Reading a nanobody interface, one candidate at a time

A glutamate projects from a helix of the target, an HTH LytTR-type domain-containing protein from Prevotellaceae, toward the nanobody that is our binder. Every statement about binding here derives from computed structures, and nothing has been measured.

Target sequence: MDKKYILLSNSNTLIKIPIECLVCIMSDGSYSIVSLIDRTTYTFSFNLHSFEIFLESQLGLESQKFIRVGKSLIVNSEYIFSIDIQKQEIVLSDHEMRIKLHQKASKEALKELKSIIEESINKKRIKI

Starting nanobody: EVQLVESGGGLVQAGGSLRLSCVASGITKKLNVVAWYRQPPGNERDWVATIHGDRTVPADSVKGRFTVSRDNAKNTLYLQMNSLEPEDTATYYCWDNNHRIWGQGTLVTVSS

Here is the predicted structure of the unmutated complex.
């Protein structure tokens, strides 16, 4: 596997993002906001459904690390630090804790995300 | 218990056609972002095409030859494969992003 990046483009801008730098994508209803590990953000007029197709078409199998959370959020599962259903909050952080992003999601969306993460962990433990 | 079951694979001559089906059962959400992947013998699983709502996006290698469609009433995804080539030989899998599950696969063999 040589390169893992995504290309995002509009009429005025082309950006090439290594997937390890992409932390989350959030919708505000009209726009999608891409957040990177260096805290830079980029805004696009694409909706999150279009981003899901975009991720899959460019990354294939690697796109599966990006998980849809409710209507308004896609997270890179490598960056999930904590999920708090009661506070309706997910915290995204890199392994060295240099970035810490707080995002909101519904209790139902967070229950689903927590279950997805737990199932992944359990499958690894079963192999041991 | 959510399951995806692929069917329709088999042996076909180059230039021929096949239609694959992926039937979902036990689902708790709509089949929203669903894709076909294929695994050629001895190789990794490769993306073939995605459908989301009415939008479809095929991989460049199958564009114009493969068409993805969906029947929401039957919770079924289809892959119509035309102008098949020996390099299309693979086990074909469906993937549902909402439930994050794979089907068990259906083998397609294209002979020259």
């Amino acid at each position: 596997m040589d390169k893992k990046y995504i290309l995002l483009s509009n009429s005025n801008t082309l950006i090439k993002i290594p997937i390890e730098c992409l932390v989350c994508i959030m919708s505000d209803g009209s726009y999608s906001i891409v957040s990177l590990i260096d805290r830079t953000t980029y805004t696009f007029s694409f909706n999150l459904h279009s981003f899901e197709i975009f991720l899959e078409s460019q990354l294939g199998l690697e796109s599966q690390k990006f998980i849809r959370v409710g209507k308004s959020l896609i997270v890179n599962s490598e960056y999930i630090f904590s999920i708090d259903i009661q506070k309706q909050e997910i915290v995204l952080s890199d392994h060295e804790m240099r970035i810490k992003l707080h995002q909101k999601a519904s209790k139902e969306a967070l229950k689903e995300l927590k279950s997805i993460i737990e199932e992944s962990i359990n499958k690894k433990r079963i192999k041991i | 218990e959510v399951q995806l079951v692929e069917s329709g694979g088999g042996l076909v001559q180059a230039g021929g056609s096949l239609r694959l089906s992926c039937v979902a059962s036990g689902i708790t959400k709509k089949l929203n972002v669903v894709a076909w992947y294929r695994q050629p013998p001895g190789n990794e699983r490769d993306w073939v095409a995605t459908i989301h709502g009415d939008r479809t996006v095929p991989a460049d290698s199958v564009k114009g030859r493969f068409t993805v469609s969906r029947d929401n009433a039957k919770n079924t995804l289809y892959l119509q494969m035309n102008s098949l080539e020996p390099e299309d030989t693979a086990t074909y899998y469906c993937w549902d992003n909402n439930h994050r599950i794979w089907g068990q696969g259906t083998l397609v063999t294209v002979s020259s």

Numbering is sequential along each chain, without an antibody scheme. The glutamate is target E56, initially hydrogen-bonded to binder Y37 and T50. Each candidate makes replacements in the baseline, the best nanobody so far, and is compared with it.

1. Problem: Are T50->A and R55->F in CDR2, with R100->K in CDR3, beneficial, detrimental or neutral? Solution: Strongly detrimental, by prediction, so the baseline stays. Binder T50 hydrogen-bonds to target E56, R55 rests on target I53, and R100 hydrogen-bonds to the backbone of target Q64. The candidate has no reliable pose, and the blame cannot be divided.

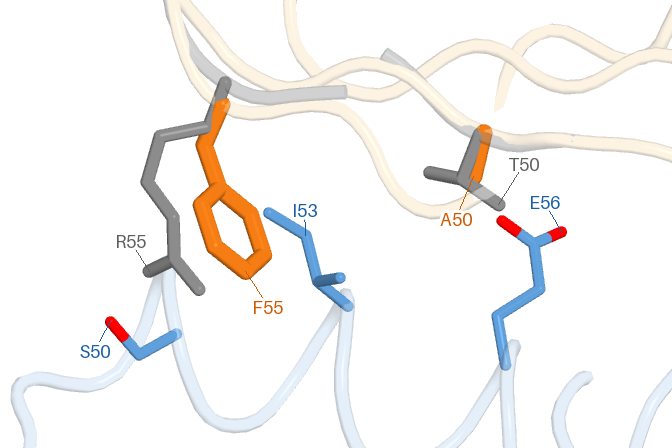
R55->F and T50->A, overlaid on the earlier pose near target S50, I53 and E56, with old side chains gray, new ones orange and target residues blue. The close-ups each come from a single predicted structure, whose polar contacts are dashed; the discussion ignores those that don't recur across predictions.

2. Problem: Does V33->F in CDR1 leave binding intact? Solution: Yes, and it is predicted to improve it. Valine only grazes target E52 and E56, whereas phenylalanine packs against E52, and binder H52 gains a hydrogen bond to that glutamate. The ring probably covers side-chain carbons that valine can hardly reach. This becomes the baseline.

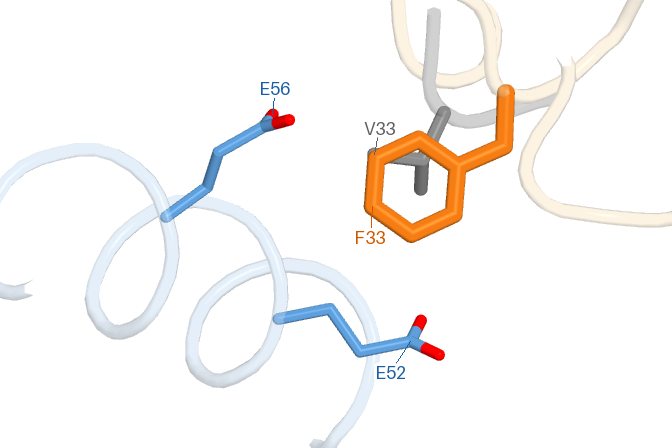
V33->F beside target E52 and E56.

3. Problem: Does R100->K alone retain, exceed or fall short of the baseline's binding? Solution: It falls far short in prediction and is dropped. Arginine hydrogen-bonds to the backbone of target Q64 and lies against Q64 and I116; with lysine, no dependable pose emerges. Both are positive, so arginine's reach and flat, hydrogen-bonding guanidinium group probably matter beyond charge.

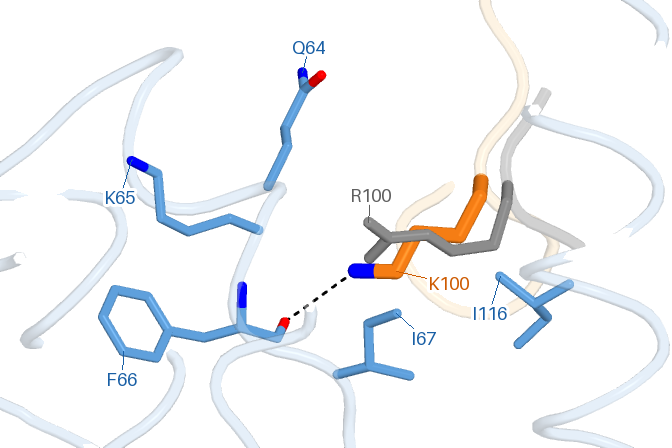
R100->K near target Q64, I67 and I116.

4. Problem: Would A35->Y in CDR1 make a stronger or a weaker binder? Solution: Much weaker, the prediction suggests, so alanine stays. It just brushes target E56, while the tyrosine candidate cannot be placed with confidence. A light contact need not mean spare room, and the ring probably crowds the interface.

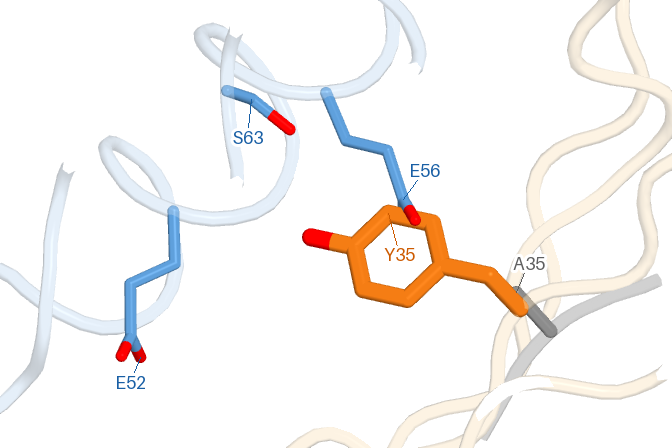
A35->Y overlaid on the earlier pose near target E52, E56 and S63.

5. Problem: Does the H52->Q candidate, altered in CDR2, bind less well than the baseline? Solution: Yes, it is expected to bind less well and is set aside. Histidine hydrogen-bonds to target H49 and E52 and packs against both and I53. Glutamine bonds to the H49 backbone and still touches H49 and I53, but loses E52. The pose shifts, and binder R55 leaves target I53. The flexible amide may fit this spot less snugly.

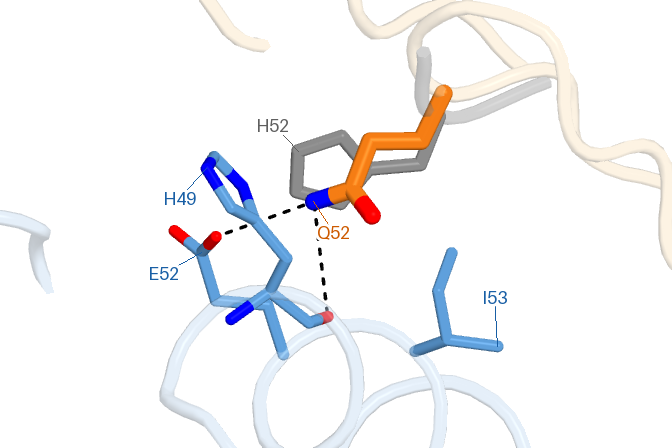
H52->Q among target H49, E52 and I53.

6. Problem: How do T50->L and G53->Y, both in CDR2, change binding? Solution: They boost predicted binding and enter the baseline. Leucine gives up threonine's hydrogen bond to target E56 but keeps the packing, and tyrosine lies against target H49, which glycine scarcely meets. Binder F33 now packs against E56 and N97 hydrogen-bonds to it, while H52 loses its hydrogen bonding to target H49 and V57 leaves target I53. Broader packing may outweigh these losses, though neither replacement can claim the credit alone.

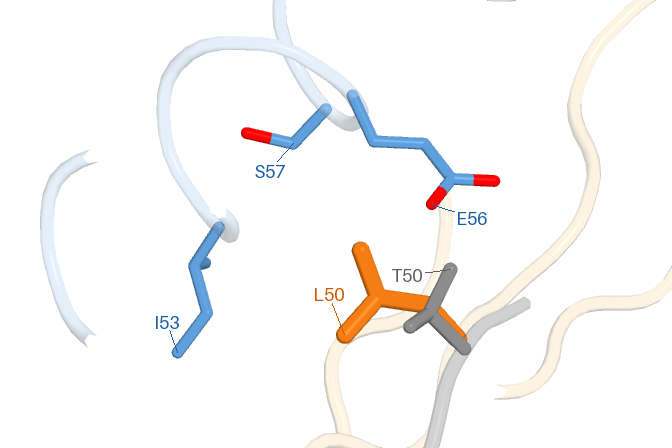
T50->L near target I53, E56 and S57.

7. Problem: Which label suits F33->Y with W95->T in CDR3: beneficial, detrimental or neutral? Solution: Detrimental, as modelled, so neither is kept. Tyrosine adds a hydrogen bond to target E56 but leaves E52, and threonine loses tryptophan's packing on target Q64. Binder R100 loses its bond to the Q64 backbone, and K29 its salt bridge to target E112. New contacts from binder Y37, L50 and N97 apparently fail to compensate. Removing the large indole is a plausible cause, but is not isolated.

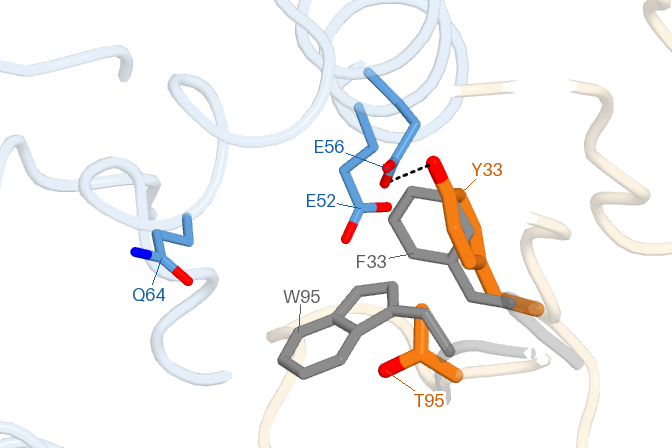
F33->Y and W95->T with target E52, E56 and Q64.

8. Problem: Do L50->T, H52->S and Y53->G leave binding intact? Solution: No, they impair predicted binding, and the baseline holds. Threonine regains its hydrogen bond to target E56, but serine keeps only the contact with target I53, and glycine hardly reaches target H49. Binder F33 and N97 also lose E56. Shrinking CDR2 seems to cost more than the restored bond repays.

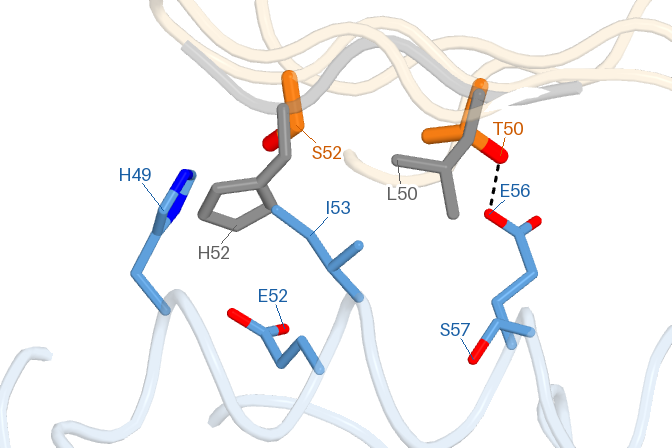
H52->S and L50->T along target H49, E52, I53, E56 and S57.

9. Problem: Does F33->I with N97->P in CDR3 match, exceed or fall short of the baseline? Solution: Its predicted binding falls far short, and it is discarded. The baseline's F33 covers target E52 and E56, and N97 hydrogen-bonds to E56; the candidate yields no trustworthy pose. Isoleucine lacks the ring's broad face and proline may distort the loop, so either could be responsible.

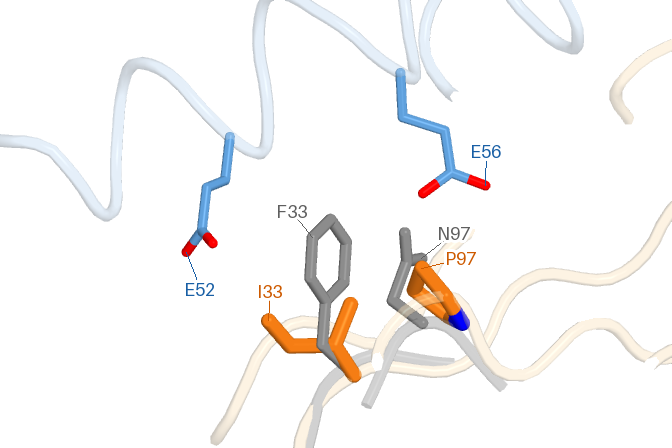
F33->I and N97->P overlaid on the earlier pose near target E52 and E56.

10. Problem: Would F33->Y with V57->F in CDR2 give a stronger or a weaker binder? Solution: Neither; it seems equivalent in prediction, so the baseline stays. Tyrosine keeps the ring's packing and hydrogen-bonds to target E56, while phenylalanine settles on target I53, which valine only skims. However, binder N97 loses E56 and R55 loses I53. The new contacts may largely substitute for old ones.

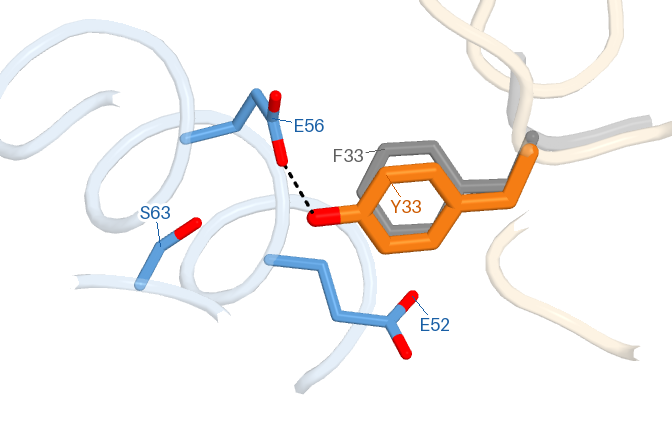
F33->Y near target E52, E56 and S63.

11. Problem: Does the candidate with L50->G and Y53->I bind less well than the baseline? Solution: Yes, less well by prediction, and it is not kept. Isoleucine still meets target H49, but glycine nearly loses target E56. Binder W47 gains a hydrogen bond to E56, while Y37 and N97 lose theirs, and Y37 also loses its bond to the target G60 backbone. A gap left by leucine may unsettle these neighbours, though isoleucine could contribute.

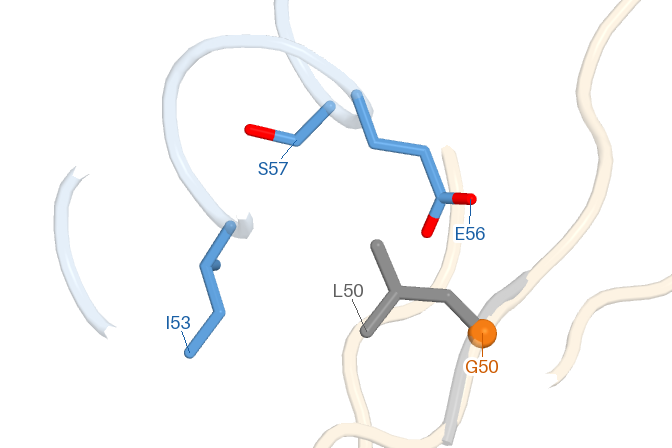
L50->G near target I53, E56 and S57.

12. Problem: How do F33->Y, A35->S and R55->K change binding? Solution: They raise predicted binding, and all enter the baseline. Tyrosine keeps the ring's packing and hydrogen-bonds to target E56 and the E52 backbone. Serine also bonds to E56, binder N97 lets go of it, and lysine rests on target I53 as arginine does. Hydroxyls suit a carboxylate, and serine probably fits where tyrosine at 35 cannot, but the gain belongs to the set.

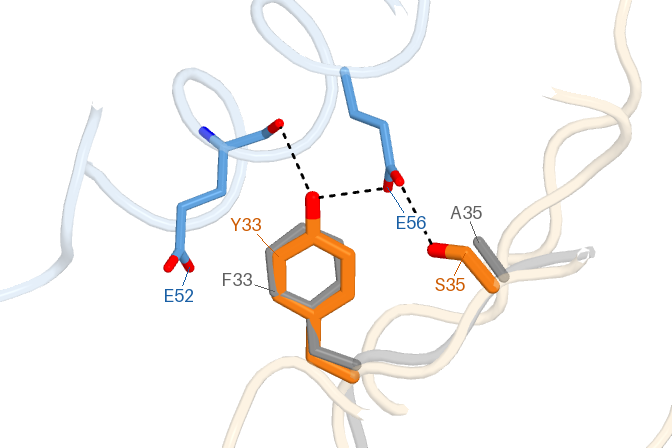
F33->Y and A35->S beside target E52 and E56.

13. Problem: Is K55->V beneficial, detrimental or neutral? Solution: Neutral, as computed, so lysine stays. Both side chains pack against target I53, suggesting that this nonpolar contact needs no positive charge.

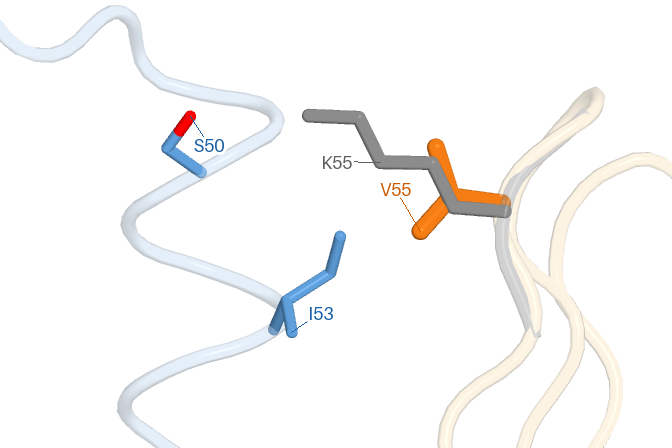
K55->V near target S50 and I53.

14. Problem: Does H52->L leave binding intact? Solution: Yes, predicted binding is essentially untouched, and histidine stays. Leucine keeps the packing on target H49 and I53 and trades the hydrogen bond to target E52 for packing. Since glutamine loses E52 altogether and fares worse on an earlier baseline, fitting against all these neighbours may matter more than polarity.

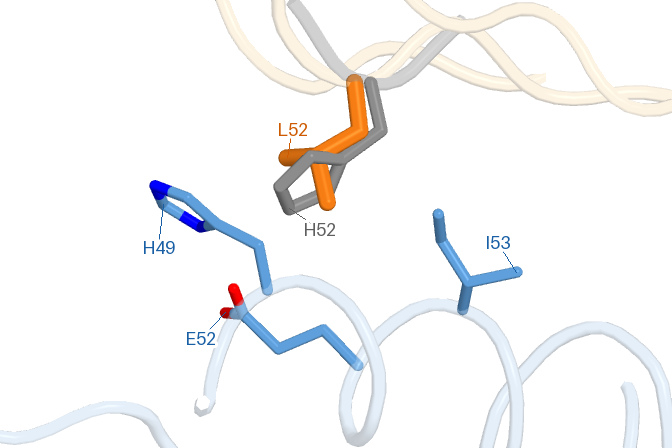
H52->L among target H49, E52 and I53.

15. Problem: Does Y53->M retain, exceed or fall short of the baseline's binding? Solution: It is predicted to retain it, and the baseline is unchanged. Tyrosine lies against target H49, whereas methionine makes no lasting contact. That packing therefore looks dispensable here, a caution against crediting tyrosine for the gain in candidate 6.

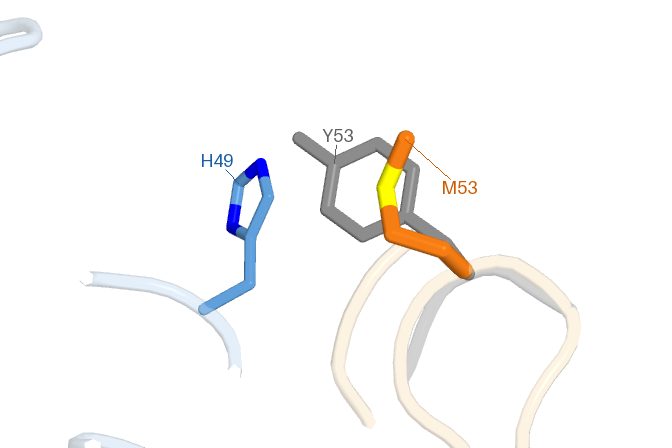
Y53->M near target H49.

16. Problem: Would S35->W, H52->L and Y53->R make a stronger or a weaker binder? Solution: Far weaker, the modelling suggests, so the baseline stands. Serine bonds to target E56, histidine to target E52, and tyrosine touches target H49, but the candidate has no convincing pose. Leucine is tolerated alone, so suspicion falls on bulky tryptophan, echoing A35->Y, although arginine is not cleared.

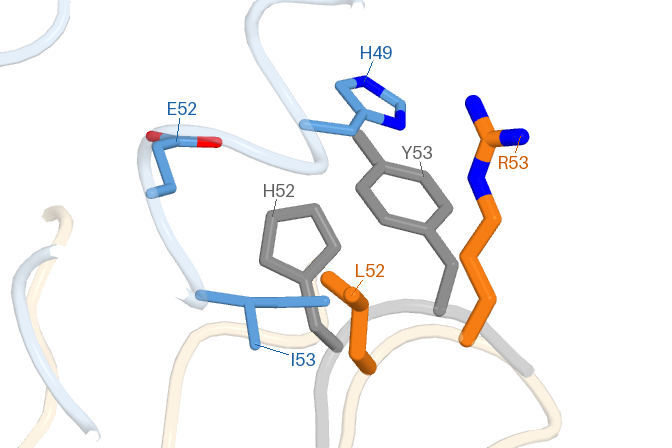
H52->L and Y53->R overlaid on the earlier pose near target H49, E52 and I53.

The best design is candidate 12, carrying V33->Y, A35->S, T50->L, G53->Y and R55->K. It is predicted to bind far better than the start, with a confidently modelled interface.

Final nanobody: EVQLVESGGGLVQAGGSLRLSCVASGITKKLNYVSWYRQPPGNERDWVALIHYDKTVPADSVKGRFTVSRDNAKNTLYLQMNSLEPEDTATYYCWDNNHRIWGQGTLVTVSS

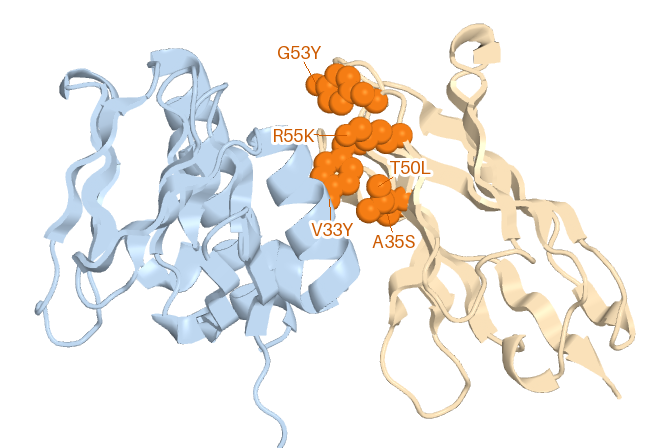
The final complex, with the target pale blue, the binder pale orange and side chains that differ from the start as orange spheres.

What does this target want? The predictions favor surrounding target E56 with hydroxyls from binder Y33, S35 and Y37, and with packing from W47 and L50. Binder position 33 does best with an aromatic ring reaching target E52, and 35 with a small side chain. Histidine or leucine suits binder 52 against target H49, E52 and I53, while 53 and 55 allow some variety.

Farther along, the predictions favor keeping binder R100 at the target Q64 backbone. The final model also retains binder W95 on Q64, W102 on target L61 and K29 paired with target E112, though none is tested alone. They argue against lysine at binder 100, large rings at 35 and glutamine at 52 and, less certainly because other replacements accompany them, against glycine at 50, isoleucine at 33, threonine at 95 and proline at 97.